User: A leucine on a helix, flanked by acidic residues, marks this site on a DUF2249 domain-containing protein from Xanthomonadaceae.

The target is: MRIRLDLRHLPPPEPMERILDALSTLAPGQWLDASTPMRPLPLWSLLGRDGFAWRLLEDAPGHARMAIWQRGDAAASVSVEASAPP

The starting nanobody is: EVQLLESGGGLVQPGGSLRLSCAASGRTSGLASMGWFRQAPGKGREFVATIFKVAGVTYYGDSVKGRFTISRDNSKNTAYLQMNSLRAEDTAVYYCAAAVPGSGPVSRPSAYAYWGQGTQVTVSS

In silico complex, binder last:
């Protein structure tokens, strides 16, 4: 199940805060579909150590879009693959 | 419902250090972040620091950045504030706070659903 967040209108650091907020209660089978003004580069390594997987869905000026889900959550992973661009 | 209990306040000389603790109990699994605010006499609550459950990401108020470090022990549901290079202007009651998801920017008191009773920190010669 996709949880959509469009955070492109928020000033830093609020997009990061909102992502961390949403991930704190992410349920099995859910994945976060987040859009931010810029790639949150420090986030990737931190999320990996905390048991999340991620995939960049879009990376254009003013729009970074990412999928984030719990590592090992097969239902979420399959749902992300079905929604991702080729 | 969540209860927060602060400890570690006291009197310290300028340039000194203190470490505050905040133990959370109750239904803590729903918390997204824990943090600290402070209030000097006659002033509003000032954001000090917050740490997120996810990835341990931290945020600091501008007046304490570089001098204070927030951390947490996930196994104990306890947040710590290490305060170094203390100054007279750091004198305040320090409140622990905890937020549930979706409550707003971490720098605003309104983002936090749960509050401790406060612990006094006095920096004086």
């Amino acid at each position: 199940m996709r949880i959509r967040l469009d955070l492109r209108h928020l000033p830093p650091p609020e997009p990061m805060e909102r992502i961390l907020d949403a991930l704190s209660t992410l349920a099995p089978g859910q994945w976060l579909d987040a859009s931010t003004p810029m790639r949150p580069l420090p986030l990737w390594s931190l999320l990996g150590r905390d048991g999340f997987a991620w995939r960049l869905l879009e990376d254009a000026p003013g729009h970074a879009r990412m999928a984030i889900w719990q590592r090992g959550d097969a239902a979420a992973s399959v749902s992300v693959e079905a929604s991702a661009p080729p | 419902e969540v209860q927060l209990l602060e400890s570690g306040g006291g009197l310290v000389q300028p340039g000194g250090s203190l470490r505050l603790s905040c133990a959370a109990s109750g239904r803590t699994s729903g918390l997204a972040s824990m943090g600290w605010f402070r209030q000097a006499p006659g002033k509003g609550r000032e954001f000090v620091a917050t740490i997120f459950k996810v990835a341990g990401v931290t945020y600091y108020g501008d007046s304490v950045k570089g001098r204070f470090t927030i951390s947490r022990d996930n196994s104990k549901n306890t947040a710590y504030l290490q305060m170094n290079s203390l100054r007279a202007e750091d004198t305040a009651v320090y409140y622990c706070a905890a937020a549930v998801p979706g409550s707003g920017p971490v720098s605003r008191p309104s983002a936090y659903a749960y509050w401790g009773q406060g612990t006094q920190v006095t920096v004086s010669s």

How should I read the variants?

Expert: Every structure and binding effect is computed; none is measured. Numbering is sequential along each chain, without an antibody scheme. Replacements are in the binder, their contact partners are the target's, and each variant is compared with the running best.

User: Pro105 in CDR3 rests against Glu14. True or false: Pro105 to Glu makes a weaker binder.

Expert: True, it is predicted to be far weaker. No reliable pose emerges. The new acid may be repelled by Glu14 and Glu17, and the loop loses proline's rigidity.

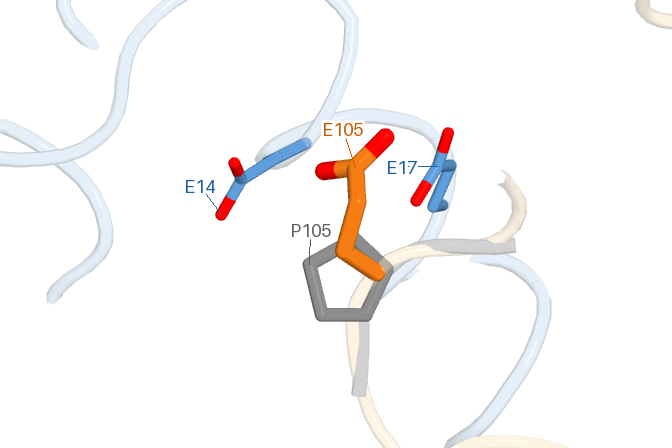
Pro105 to Glu, overlaid on the earlier pose near Glu14 and Glu17, with the old side chain gray, the new orange and target residues blue. Here and below, any dashes link polar atoms that lie close in one sampled model; some don't hold up in repeat predictions, and the text doesn't count them.

User: The backbone of Gly102 in CDR3 hydrogen-bonds to Asp21. Does Gly102 to Asp improve recognition?

Expert: No, predicted recognition is about the same, so glycine stays. Aspartate keeps that bond and adds a salt bridge to Arg18, perhaps offset by sitting near the acidic Asp21.

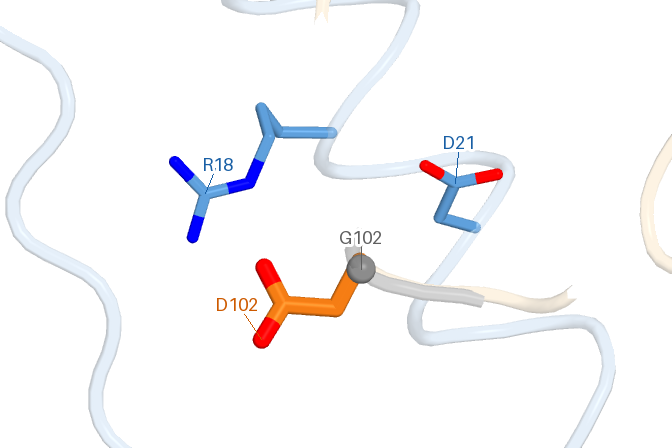
Gly102 to Asp, with Arg18 and Asp21.

User: Ser103 in CDR3 just grazes Asp21. Would the Ser103 to Lys variant lose grip?

Expert: No, its modelled grip tightens, and it becomes the running best. Lysine also only grazes Asp21, so contacts don't explain the gain, though a positive charge may suit this acidic helix.

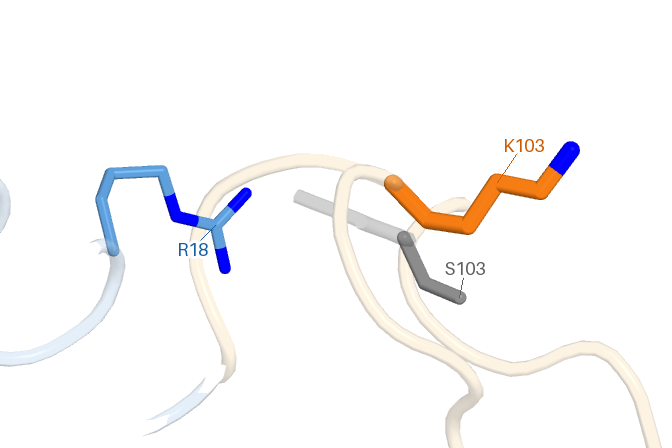
Ser103 to Lys, with Arg18.

User: Leu31 in CDR1 brushes Ser24. What happens to binding with Leu31 to Phe?

Expert: Predicted binding goes down. The ring makes the same faint contact, leaving the cause unclear.

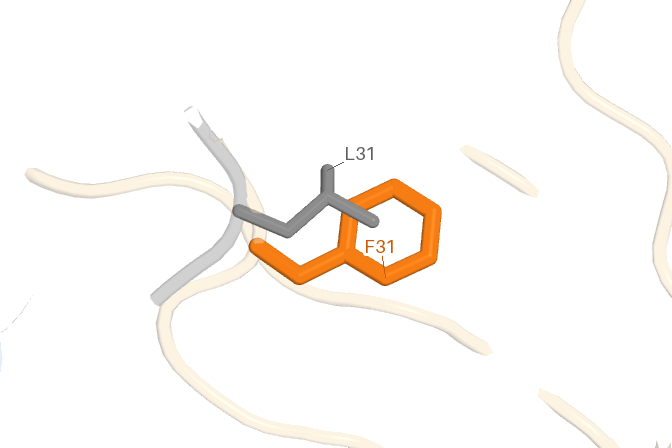
Leu31 to Phe, with no target residue close enough to draw.

User: Val54 in CDR2 nestles among Leu20, Leu23, Ser24 and the target's Phe52. True or false: Val54 to Trp weakens binding.

Expert: True, predicted binding falls sharply, with no dependable pose. This largely hydrophobic pocket probably fits valine too closely to admit an indole ring.

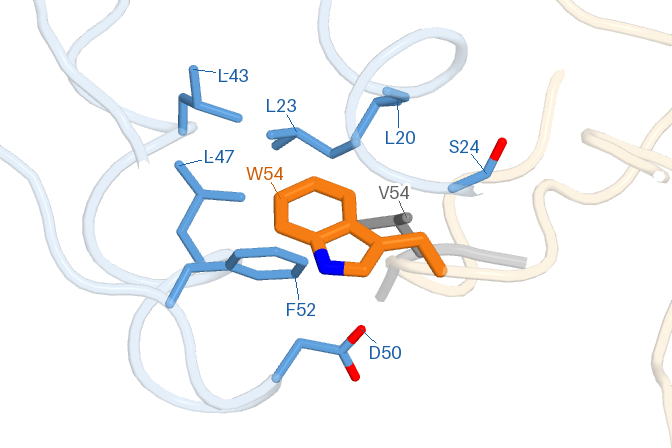
Val54 to Trp, overlaid on the earlier pose near Leu20, Leu23, Ser24 and the target's Phe52.

User: Tyr59 in CDR2 lies against Pro13 and Glu17. Does Tyr59 to Glu improve recognition?

Expert: No, predicted recognition is far worse, and the binder's placement becomes uncertain. Glutamate likely gives up nonpolar packing while bringing a like charge toward Glu17.

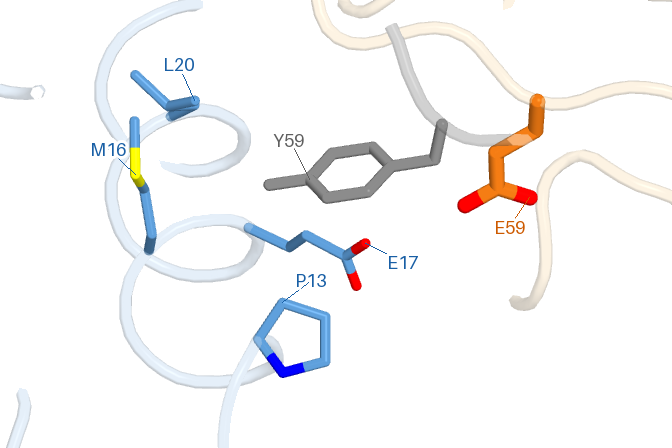
Tyr59 to Glu, with Pro13, Met16, Glu17 and Leu20.

User: Gly104 in CDR3 has no consistent contact. Would Gly104 to Glu loosen the grip?

Expert: No, the computed grip tightens, and Glu104 joins Lys103 in the running best. Its backbone hydrogen-bonds to Arg18. Replacing flexible glycine may steady the loop, and the acid may suit the nearby arginine, though no salt bridge appears.

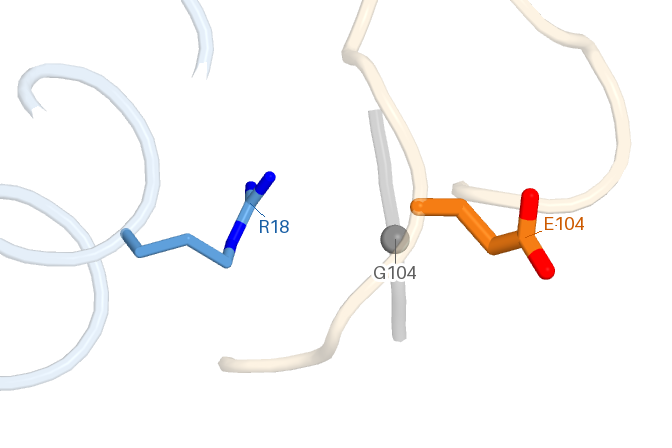
Gly104 to Glu, with Arg18.

User: Gly30 in CDR1 skims Thr25. What happens with Gly30 to Tyr?

Expert: Binding is expected to stay put, so glycine remains. Tyrosine still only skims Thr25, suggesting that this position lies at the interface's edge.

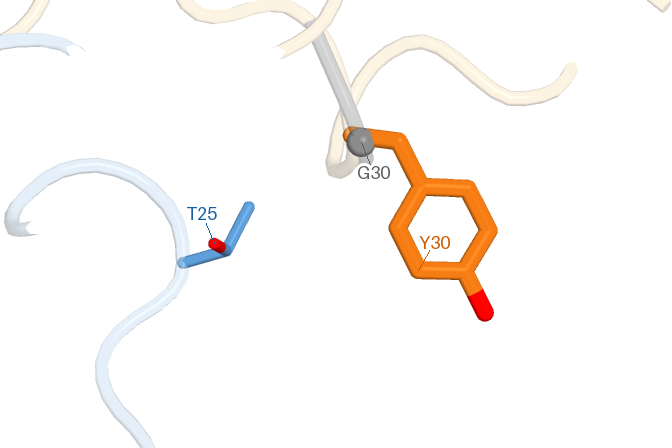
Gly30 to Tyr, with Thr25.

User: The backbone of Gly102 now hydrogen-bonds to both Arg18 and Asp21. True or false: Gly102 to Arg makes a weaker binder.

Expert: True, it is predicted to be weaker. Both bonds give way to glancing contacts. Since aspartate is tolerated here, arginine's length or its repulsion from Arg18 may displace the loop.

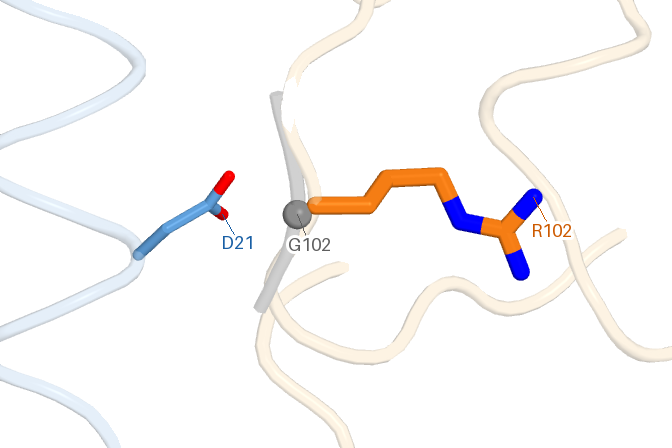
Gly102 to Arg, with Asp21.

User: Val57 in CDR2 leans on Leu20. Does Val57 to Leu improve recognition?

Expert: No, modelled recognition worsens, even though leucine reaches Met16 and Leu46 as well as Leu20. The extra contacts don't explain the loss; the longer side chain may crowd the patch.

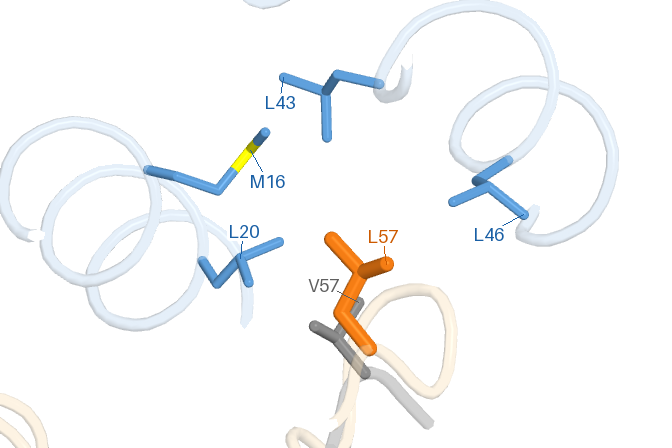
Val57 to Leu, with Met16, Leu20, Leu43 and Leu46.

User: Ser29 in CDR1 makes no lasting contact. Would the Ser29 to Ala variant lose grip?

Expert: No, its predicted grip is about the same, and serine stays. Alanine merely brushes Thr25, apparently too lightly to matter.

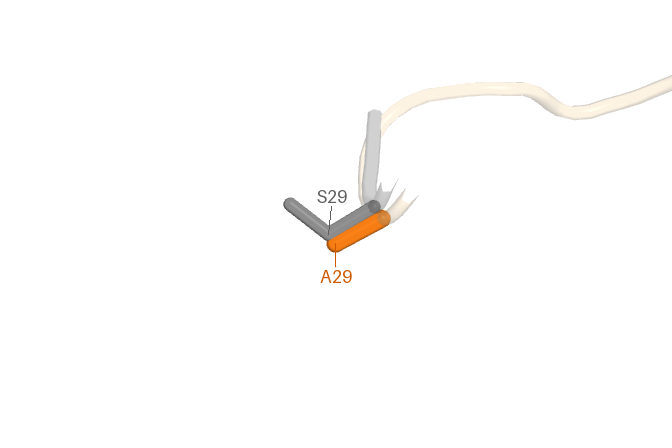
Ser29 to Ala, with no target residue close enough to draw.

User: Tyr59 still sits against Pro13 and Glu17. What happens with Tyr59 to Leu?

Expert: Predicted binding goes up, and Leu59 enters the running best. It keeps both contacts and adds Met16, which the binder's Val57 now touches too, while the binder's Lys53 loses a hydrogen bond to the backbone of Ser24. A compact nonpolar side chain seems to fit here better than either a ring or an acid.

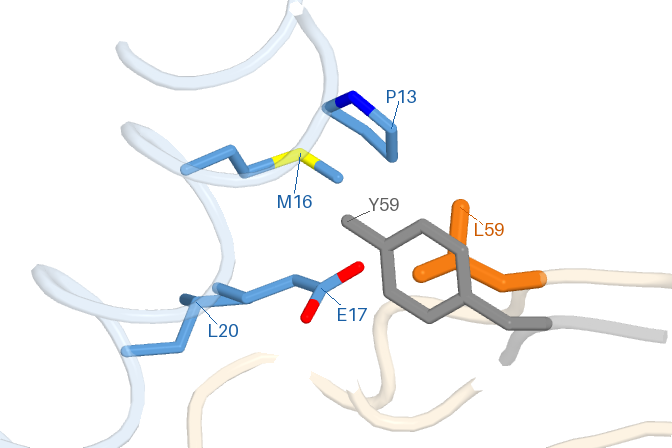
Tyr59 to Leu, with Pro13, Met16, Glu17 and Leu20.

User: Val54 occupies the pocket of Leu20, Leu23, Ser24 and the target's Phe52. True or false: Val54 to Lys weakens binding.

Expert: True, predicted binding is far weaker, with no convincing pose. Lysine would bury a charge among hydrophobic residues and, like tryptophan, is probably too large.

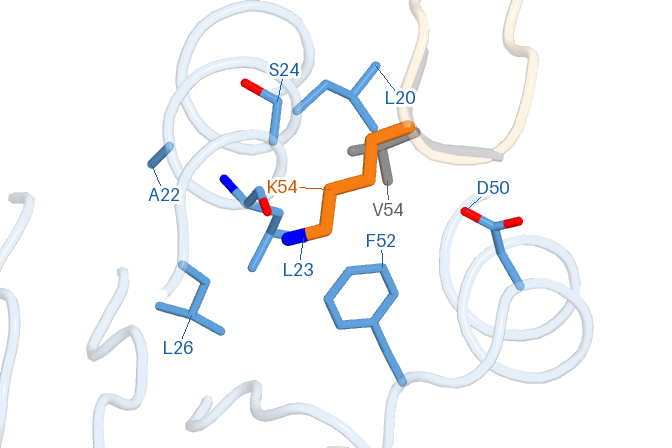
Val54 to Lys, overlaid on the earlier pose near Leu20, Leu23, Ser24 and the target's Phe52.

User: At this point Gly102 hydrogen-bonds through its backbone to Asp21. Does Gly102 to Pro improve recognition?

Expert: No, computed recognition worsens. Proline only grazes Arg18 and Asp21, while the binder's Leu59 loses its packing on Met16, and its Lys103 on Arg18. Proline has no backbone NH to donate, and both replacements that lose the Asp21 bond fare worse, suggesting that it matters.

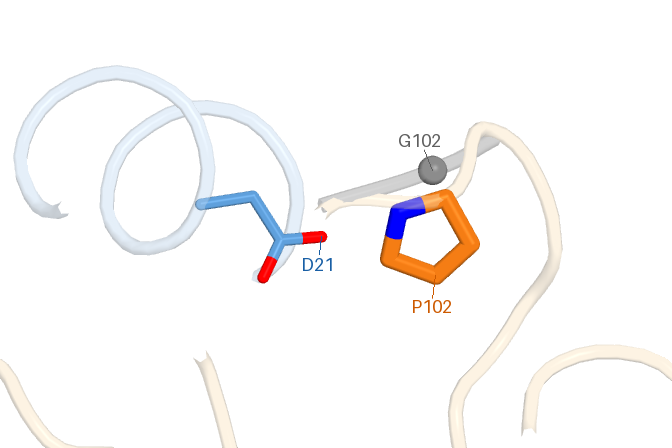
Gly102 to Pro, with Asp21.

User: Pro101 in CDR3 presses against Asp21 and Thr25. Would Pro101 to Glu loosen the grip?

Expert: Yes, the predicted grip loosens greatly, and no trustworthy pose remains. Repulsion from Asp21 could contribute, as could losing the ring that shapes the loop.

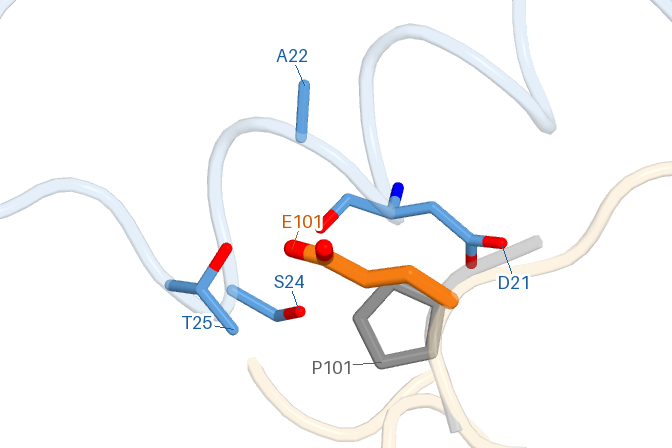
Pro101 to Glu, overlaid on the earlier pose near Asp21, Ala22, Ser24 and Thr25.

User: What happens with Pro101 to Lys, at that same contact with Asp21 and Thr25?

Expert: Predicted binding drops steeply. Lysine lies against Asp21 and Ala22, but the binder's Gly102 loses its bond to Asp21, and its Leu59 leaves Met16. With both charges faring badly, proline's compact, rigid shape is probably what counts.

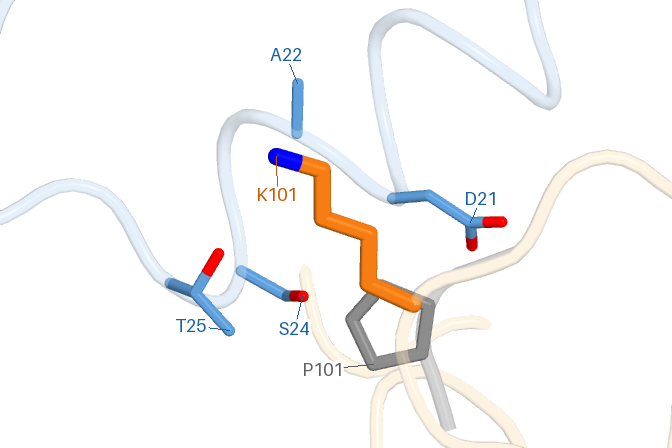
Pro101 to Lys, with Asp21, Ala22, Ser24 and Thr25.

User: Which design is best overall?

Expert: The one carrying Ser103 to Lys, Gly104 to Glu and Tyr59 to Leu. It is predicted to bind far better than the start, with a confidently modelled interface.

Its sequence is: EVQLLESGGGLVQPGGSLRLSCAASGRTSGLASMGWFRQAPGKGREFVATIFKVAGVTLYGDSVKGRFTISRDNSKNTAYLQMNSLRAEDTAVYYCAAAVPGKEPVSRPSAYAYWGQGTQVTVSS

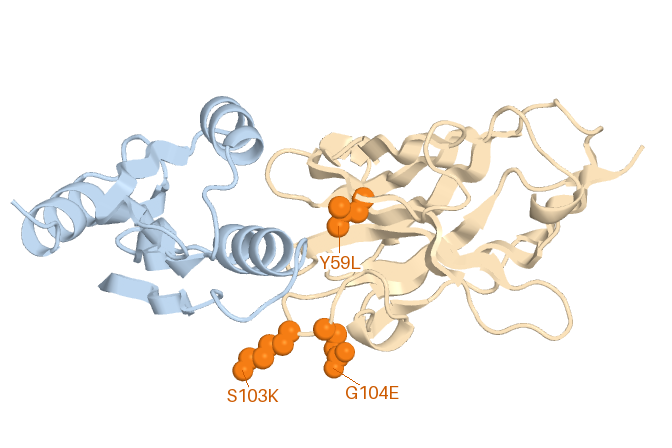
The final complex, with the target pale blue, the binder pale orange and the changed side chains as orange spheres.

User: What does this target want from a binder?

Expert: The predictions favor compact nonpolar side chains in CDR2: Val54 in the pocket by Leu20 and Leu23, Val57 on Met16 and Leu20, and Leu59 on Pro13, Met16 and Glu17. The binder's Phe52 and Ala55 also pack on the target, though no variant probes them.

In CDR3 they favor prolines at 101 and 105, glycine or aspartate at 102 with its backbone bonded to Asp21, and Lys103 and Glu104 near Arg18, although Glu104's hydrogen bond does not persist in the final model. The CDR1 replacements bring no predicted gain.

They disfavor extra bulk at binder positions 31, 54 and 57, charge at 54 or 101, an acid at 59 or 105, and arginine or proline at 102.